Researcher: The target is a bacterial acetyltransferase with this sequence: MQNTIIQKAVNKDLNSILEITKDALNAMKTMNFHQWDENYPNEIVFQEDIQAQELYVFKENDEILGFICINEKFKPEFYKQVIFNKNYDDKAFYLHRLAVKQNAKGKGVAQKLLNFCENFALENHKASLRADTHSKNFPMNSLFKKLDFNFCGNFDIPNYQDPFLAYEKILNQKAF

The starting design is a 71-residue minibinder: MKEEEEKEILEILRKFVENPKDPKLEEEAGKYVLEVYEDYVNGKLKYKPTKEEEEILDDAIILYYPPGLVI

Folding the sequences together gives this model.
């Protein structure tokens, strides 16, 4: 049995996080879209995530295979046309900066990170998860659909030619 | 791409989804999965996939490309 854990990132993890980010940039090029670049997410962004204790890493046998940031932060100017459930505006977590090492494909790392985020949100009395990704990021859009996230509309980010798609998953009170 | 070619590609993807660790099936799926998935989500497929084939498309793109890149 593989020894796996999801835990808060620490400063010594930063180089591995940056290597996975570079790997994700290459994957994005093969899918012919632009979302991340040298300006975002950069080292300073991840240092801030770690200092805030909002970045989580998936480890298998002490190797970091992926990560995600979860917090209450969002950019309201992006979401003017996005239809989230307004009853949950004060009870949502937002997901950011998910990436998975390419040589870890087929291990369900993103799915496990999202499942962790659902449980984390429930433990913190949150009612929904909110996220967005590039419209041409087909693997991530497909995973949101498979995991029962609801599509909530699209939005434009300045200097991006393609829209981004927003999602919300209402966390199930039936999961008692 | 012709309707018959799209249908043949869906069968290639089905075999890959059924055996995702087979390197020959992975290589063959990789030639088509991105293009056919894009046509599917944009409503440009000439062949209309069944509900089962839509699930195959969704699974194939996830299996071939590890999901990520949430803003």
């Amino acid at each position: 049995m593989q020894n796996t854990i999801i835990q808060k990132a620490v400063n010594k993890d930063l180089n591995s996080i940056l290597e996975i980010t570079k790997d994700a940039l290459n994957a994005m090029k093969t899918m012919n879209f632009h979302q991340w670049d040298e300006n975002y997410p950069n080292e300073i962004v991840f240092q801030e995530d770690i200092q805030a204790q909002e970045l989580y890493v998936f480890k298998e046998n002490d190797e970091i295979l992926g990560f995600i940031c979860i917090n209450e932060k969002f950019k309201p100017e992006f979401y003017k046309q996005v239809i989230f459930n307004k009853n949950y505006d004060d009870k949502a977590f937002y997901l950011h900066r998910l990436a998975v090492k390419q040589n870890a494909k087929g291990k369900g790392v993103a799915q496990k990170l999202l499942n962790f985020c659902e449980n984390f949100a429930l433990e913190n009395h949150k009612a929904s998860l909110r996220a967005d990704t590039h419209s041409k990021n087909f693997p991530m859009n497909s995973l949101f659909k498979k995991l029962d996230f609801n599509f909530c509309g699209n939005f434009d980010i300045p200097n991006y030619q393609d829209p981004f798609l927003a999602y919300e998953k209402i966390l199930n009170q039936k999961a008692f | 791409m012709k309707e018959e070619e799209e249908k043949e590609i869906l069968e290639i993807l089905r075999k890959f989804v059924e055996n995702p660790k087979d390197p020959k099936l992975e290589e063959e799926a990789g030639k088509y999965v991105l293009e056919v998935y894009e046509d599917y989500v944009n409503g440009k497929l000439k062949y209309k996939p069944t509900k089962e084939e839509e699930e195959i498309l969704d699974d194939a793109i996830i299996l071939y490309y590890p999901p990520g890149l949430v803003i």

Where do they meet?

Modeller: The binder's second and third helices lie against a target helix bearing F138, P139, S142 and L143, with salt bridges to target K105, K145 and K146 around the edges. The binder's tail, residues 65 to 71, reaches in to pair with the target's strands. All structures and effects here are computed, and none is confirmed by experiment.

Researcher: Binder I61, in helix 3, rests on target F138 and P139. Which way does I61Y shift affinity?

Modeller: Sharply downward, by prediction. The variant has no reliable pose, so its contacts are unknown. The tyrosine ring may be too bulky for the space isoleucine fills. The starting design remains the parent, the best so far.

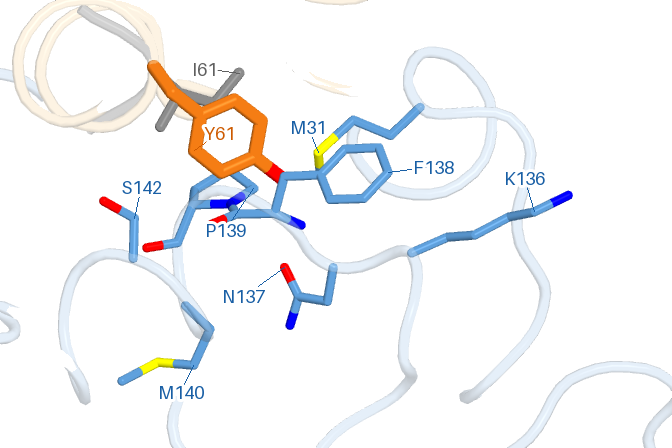
I61Y laid onto the parent's pose near target F138, P139 and S142, with the old side chain gray, the new one orange and target residues blue. Only one of the repeated predictions is pictured each time, with dashes for its possible hydrogen bonds; some don't hold up in repeat predictions, and the text doesn't count them.

Researcher: In the tail, Y65 touches target M31 and P139, while L69 sits among target A24, M28, F33 and W36. What's the verdict on Y65M+L69H?

Modeller: Unfavorable: weaker predicted binding. M65 keeps both partners and adds target A27, but H69 loses target F33 and a backbone hydrogen bond to N137. Binder L34 also leaves target F138. Polar histidine may suit that greasy pocket poorly, though either mutation could be responsible.

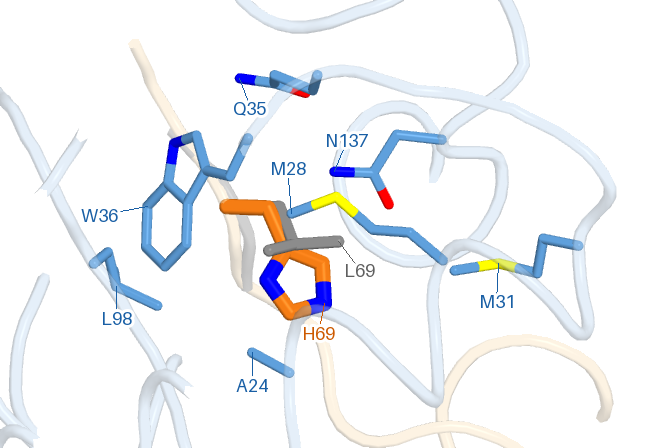
L69H among target A24, M28, W36 and N137.

Researcher: I62 in helix 3 contacts target S142 and L143, and tail residue P67 contacts target A110, P139, M140 and L143. If the parent acquires I62D+P67D, where does binding move?

Modeller: Upward, the prediction says, so this becomes the parent. The pose shifts. D62 hydrogen-bonds to target S142 and touches K146, while D67 meets target V100 and bonds to the backbone of V109 and A110. Binder V70 gains target M28, Q35 and W36, although binder L34 and D58 lose contacts. The rearranged tail may explain the gain, but this pair alone cannot show that.

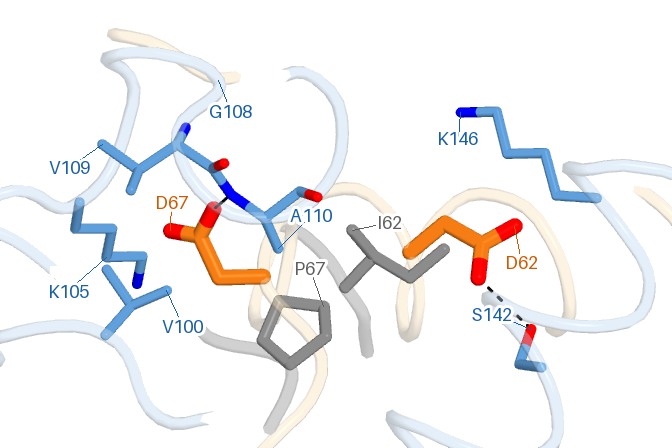
I62D+P67D with target V100, V109, A110, S142 and K146.

Researcher: D62I would restore isoleucine where aspartate now meets target S142 and K146. Would binding get stronger?

Modeller: Yes, it is predicted to strengthen. I62 lies against target S142 and L143 again, binder L34 regains target F138, and binder D58 recovers its bonds to target S142 and K145. D67 gives up its bonds to target V109 and A110. A nonpolar side chain probably suits the neighboring leucine better. This is the new parent, differing from the start only by P67D.

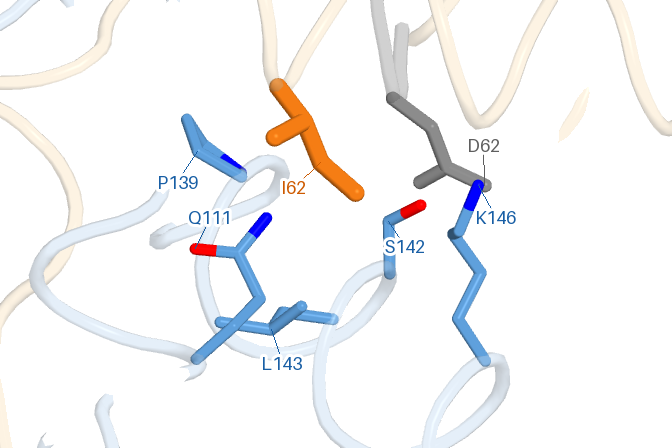
D62I beside target S142, L143 and K146.

Researcher: Take binder I61 again, on target F138 and P139. True or false: I61N would impair recognition?

Modeller: True, and severely in the prediction. N61 keeps target P139 but loses F138, and binder D58 loses its backbone hydrogen bond to target S142. Asparagine is probably too polar to replace isoleucine against an aromatic ring.

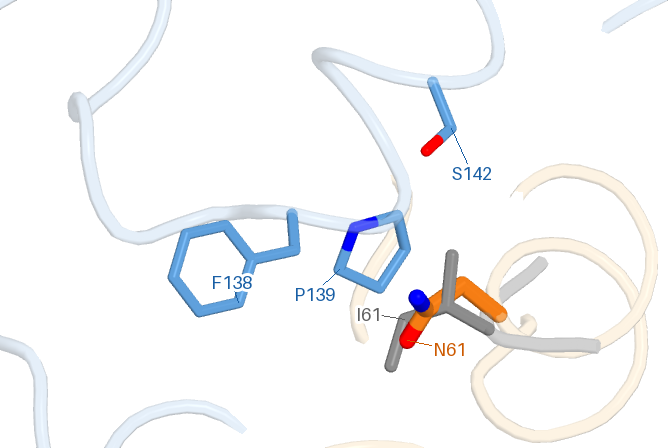
I61N beside target F138, P139 and S142.

Researcher: Y64, at the end of helix 3, only grazes target K105. Is Y64F expected to increase affinity?

Modeller: No, a decrease is expected. F64 makes a backbone hydrogen bond to target K105, and the side chain loses only its hydroxyl. The contacts don't explain the drop.

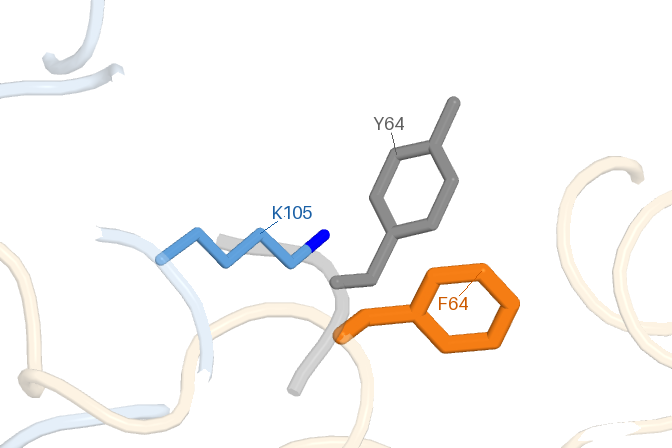
Y64F near target K105.

Researcher: P20, in a binder loop, also has only a glancing contact with target K105. Predict the direction for P20S.

Modeller: Neither direction; predicted affinity is about the same, and the parent stays. S20 has no consistent target contact, so this position probably contributes little to the interface.

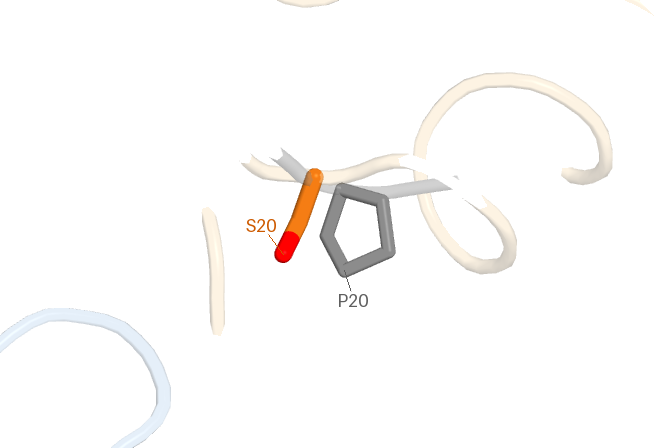
P20S, with no target residue close enough to be drawn.

Researcher: D58 in helix 3 forms a salt bridge with target K145 and a backbone hydrogen bond to S142. Binder D67 now lies against target A27 and Q102. What's the verdict on D58S+D67M?

Modeller: Unfavorable: modelled binding weakens. S58 hydrogen-bonds to target S142 but has no charge for the salt bridge. M67 keeps both neighbors and adds target D23. Losing the charge pair is a plausible cause, though methionine could also contribute.

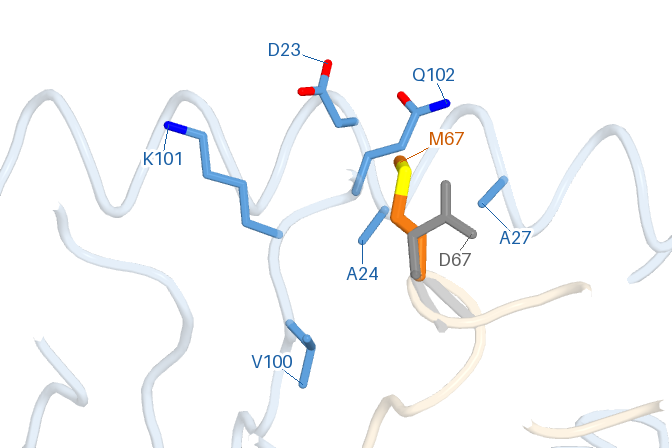
D67M near target D23, A27 and Q102.

Researcher: In this parent, the terminal I71 sits among target L95, H96, L98, A131, M140 and F144, largely the pocket binder V70 fills in the starting design. Where would I71L move binding?

Modeller: Downward, according to the prediction. L71 keeps the backbone pairing with target R97 and L98, and all the packing except H96. Leucine is the same size but branches farther from the backbone, which suggests that shape matters here.

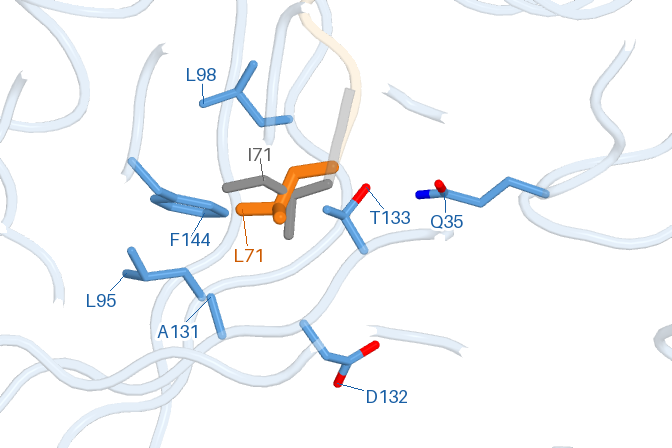
I71L among target L95, L98, A131 and F144.

Researcher: If the binder carried I71A in that same pocket, would binding get stronger?

Modeller: No, it is expected to weaken. A71 merely brushes target Q35, H96 and D132, and its backbone pairing is gone. A methyl group is probably too small to hold the tail's end in the pocket.

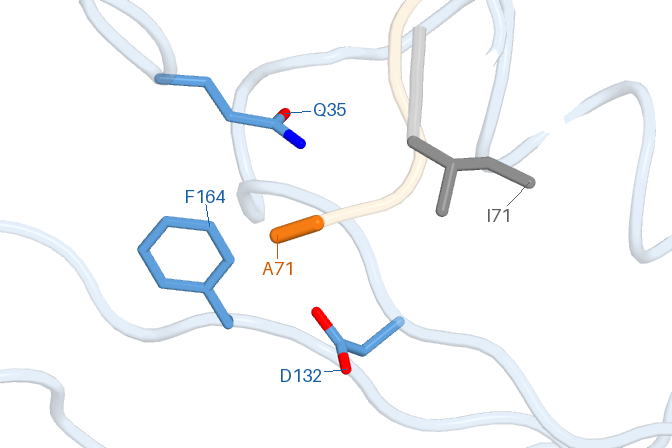
I71A, with the parent laid onto the new pose, near target Q35, D132 and F164.

Researcher: Binder Y40, in helix 2, hardly reaches target K145, while I61 covers target F138 and P139. True or false: Y40T+I61S would impair recognition?

Modeller: True, with a large predicted loss. T40 makes no lasting contact. S61 keeps target P139 and hydrogen-bonds to S142, but both it and binder L34 lose target F138. Binder D58 also loses its backbone hydrogen bond. The resemblance to I61N points toward position 61, without ruling out Y40T.

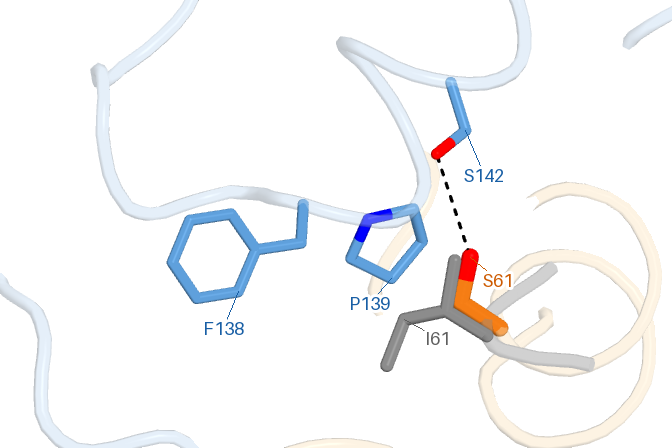
I61S beside target F138, P139 and S142.

Researcher: Binder D58 bonds to target S142 and K145, and I71 fills the pocket by the target's strands. Is D58T+I71V expected to increase affinity?

Modeller: No, a large decrease is expected. T58 loses both partners. V71 keeps its backbone pairing but no longer reaches target L95, H96 or A131. Binder D67 swings toward target V100 and A110, and binder G68 loses its hydrogen bond to target N137. A missing salt bridge and an underfilled pocket may both contribute.

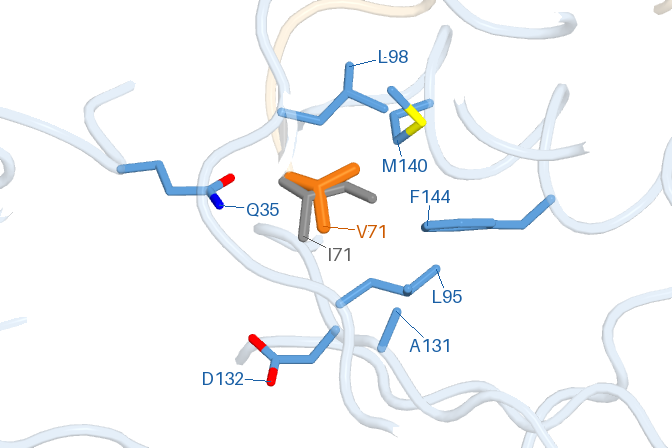
I71V among target L95, L98, A131, M140 and F144.

Researcher: Binder D67 rests against target A27 and Q102. Which way does D67S shift affinity?

Modeller: Upward; predicted affinity rises, and this becomes the parent. S67 hydrogen-bonds to the backbone of target D23 and makes two hydrogen bonds with Q102. Binder V70 also gains target A24. Serine's small hydroxyl can donate a hydrogen bond, which a charged aspartate side chain cannot. Removing a negative charge near target D23 may help too.

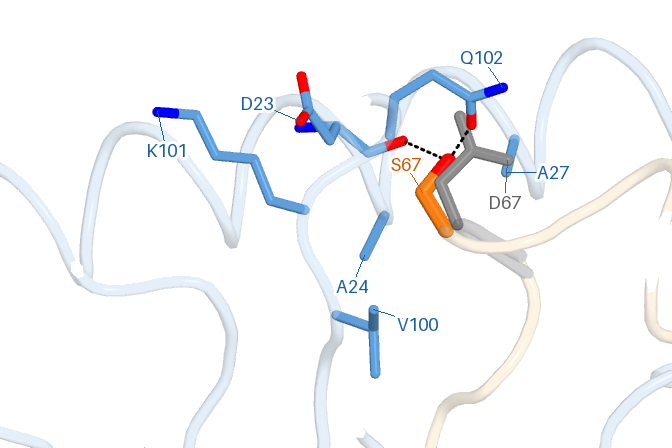
D67S near target D23, A27 and Q102.

Researcher: Y37 in helix 2 leans on target F138, and binder I62 on target S142 and L143. What's the verdict on Y37F+I62Q?

Modeller: Very unfavorable: far weaker predicted binding. F37 still meets target F138, while Q62 touches target P139 and L143 and hydrogen-bonds to S142. Binder D58 and S67 each lose a backbone hydrogen bond. A nonpolar preference at 62 would agree with D62I, but the two mutations aren't separated here.

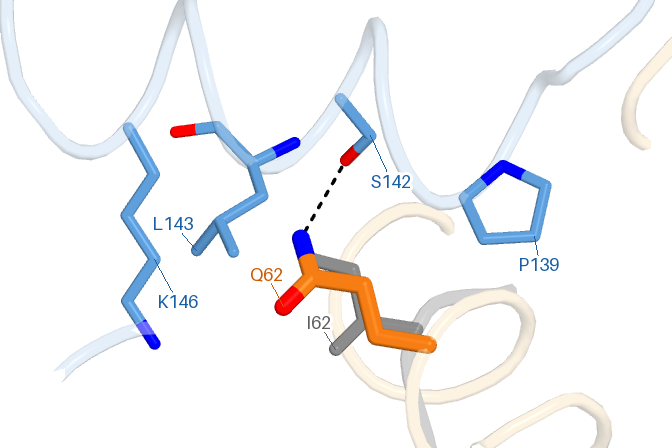
I62Q beside target P139, S142, L143 and K146.

Researcher: L34 in helix 2 spans target M31 and F138. If the parent acquires L34A, where does binding go?

Modeller: Steeply downward in the prediction. A34 keeps no stable contact with the target. Leucine probably supplies the reach needed to cover both hydrophobic residues, and alanine leaves a gap.

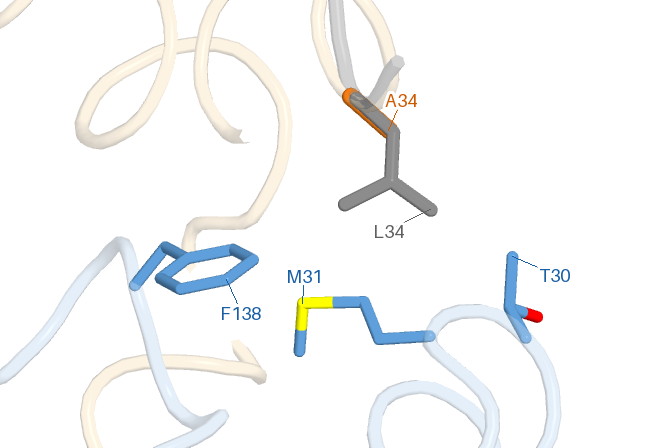
L34A near target T30, M31 and F138.

Researcher: I61F puts phenylalanine where the binder's isoleucine meets target F138 and P139. Would binding get stronger?

Modeller: No, it is predicted to weaken greatly. As with tyrosine, no dependable pose emerges. That suggests the trouble with both is the bulky ring, since omitting the hydroxyl brings no rescue.

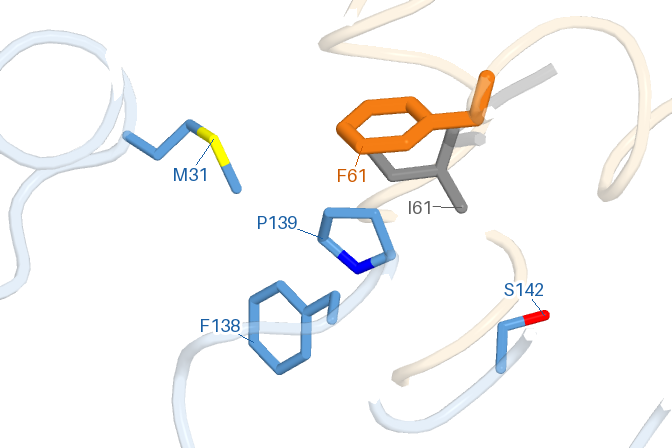
I61F near target M31, F138, P139 and S142.

Researcher: Y65, at the start of the tail, bridges target M31 and P139. True or false: Y65I would impair recognition?

Modeller: True; computed binding falls a long way. I65 keeps both partners and adds target A27, but binder L34 loses target F138, as it does in the variant containing Y65M. The tyrosine may help seat the neighboring helix against the target.

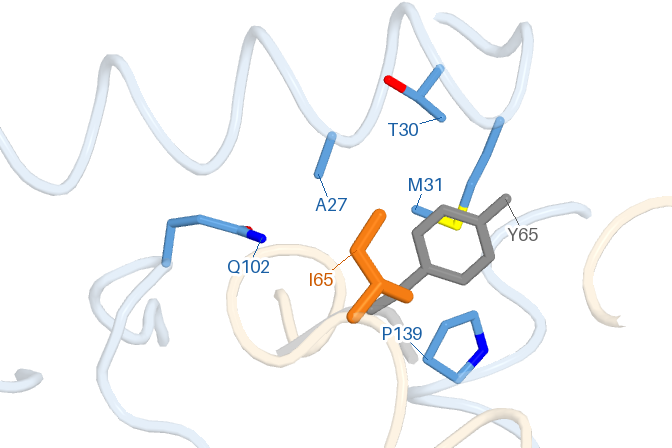
Y65I among target A27, M31 and P139.

Researcher: Binder L34 touches target M31 and F138, and binder Y37 shares that phenylalanine. Is L34M+Y37F expected to increase affinity?

Modeller: No, a decrease is expected. Both replacements keep those partners, while binder D58 trades its backbone hydrogen bond to target S142 for simple packing. The fit may be subtly altered, but the contacts don't reveal which mutation is responsible.

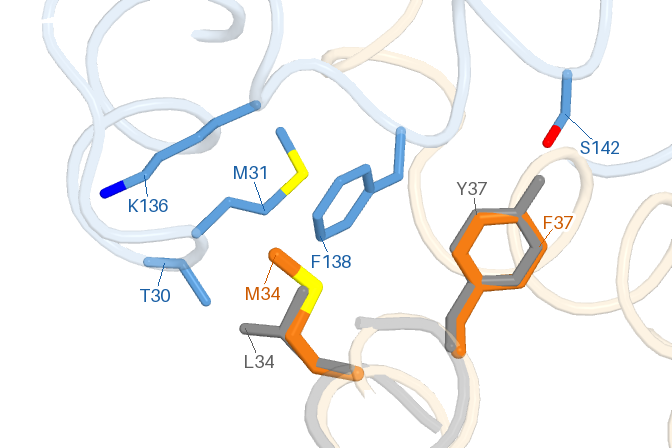
L34M+Y37F near target M31, F138 and S142.

Researcher: Which design is best overall?

Modeller: The parent that comes from D67S: MKEEEEKEILEILRKFVENPKDPKLEEEAGKYVLEVYEDYVNGKLKYKPTKEEEEILDDAIILYYPSGLVI

Its only net mutation is P67S, yet its predicted binding is far better than the start's, with a confidently modelled interface. The tail sits differently: L69 occupies the original place of P67, V70 takes much of L69's, and I71 takes V70's.

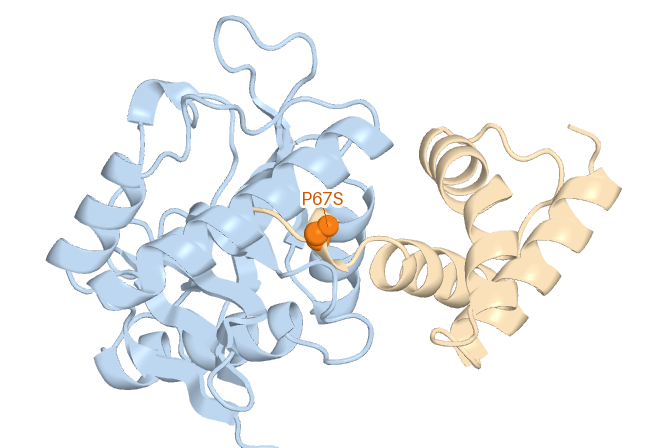
The final complex, with the target pale blue, the binder pale orange and the side chain changed by P67S as orange spheres.

Researcher: What does this target want from a binder?

Modeller: The predictions favor closely fitted hydrophobic cover over target M31, F138, P139 and L143, supplied by binder L34, Y37, I61, I62 and Y65. At 61, both aromatic rings and polar asparagine fare badly, as do alanine at 34 and isoleucine at 65. Beside that patch, the predictions favor keeping binder Y64 and the salt bridge from D58 to target K145, though the evidence for D58 comes only from paired mutations.

In the tail, they favor a small, neutral hydrogen-bonding residue at 67, facing target D23 and Q102, then nonpolar side chains at 69 to 71. Isoleucine is preferred at 71, where it fills the pocket while its backbone pairs with target R97 and L98, so avoid shortening that side chain or moving its branch.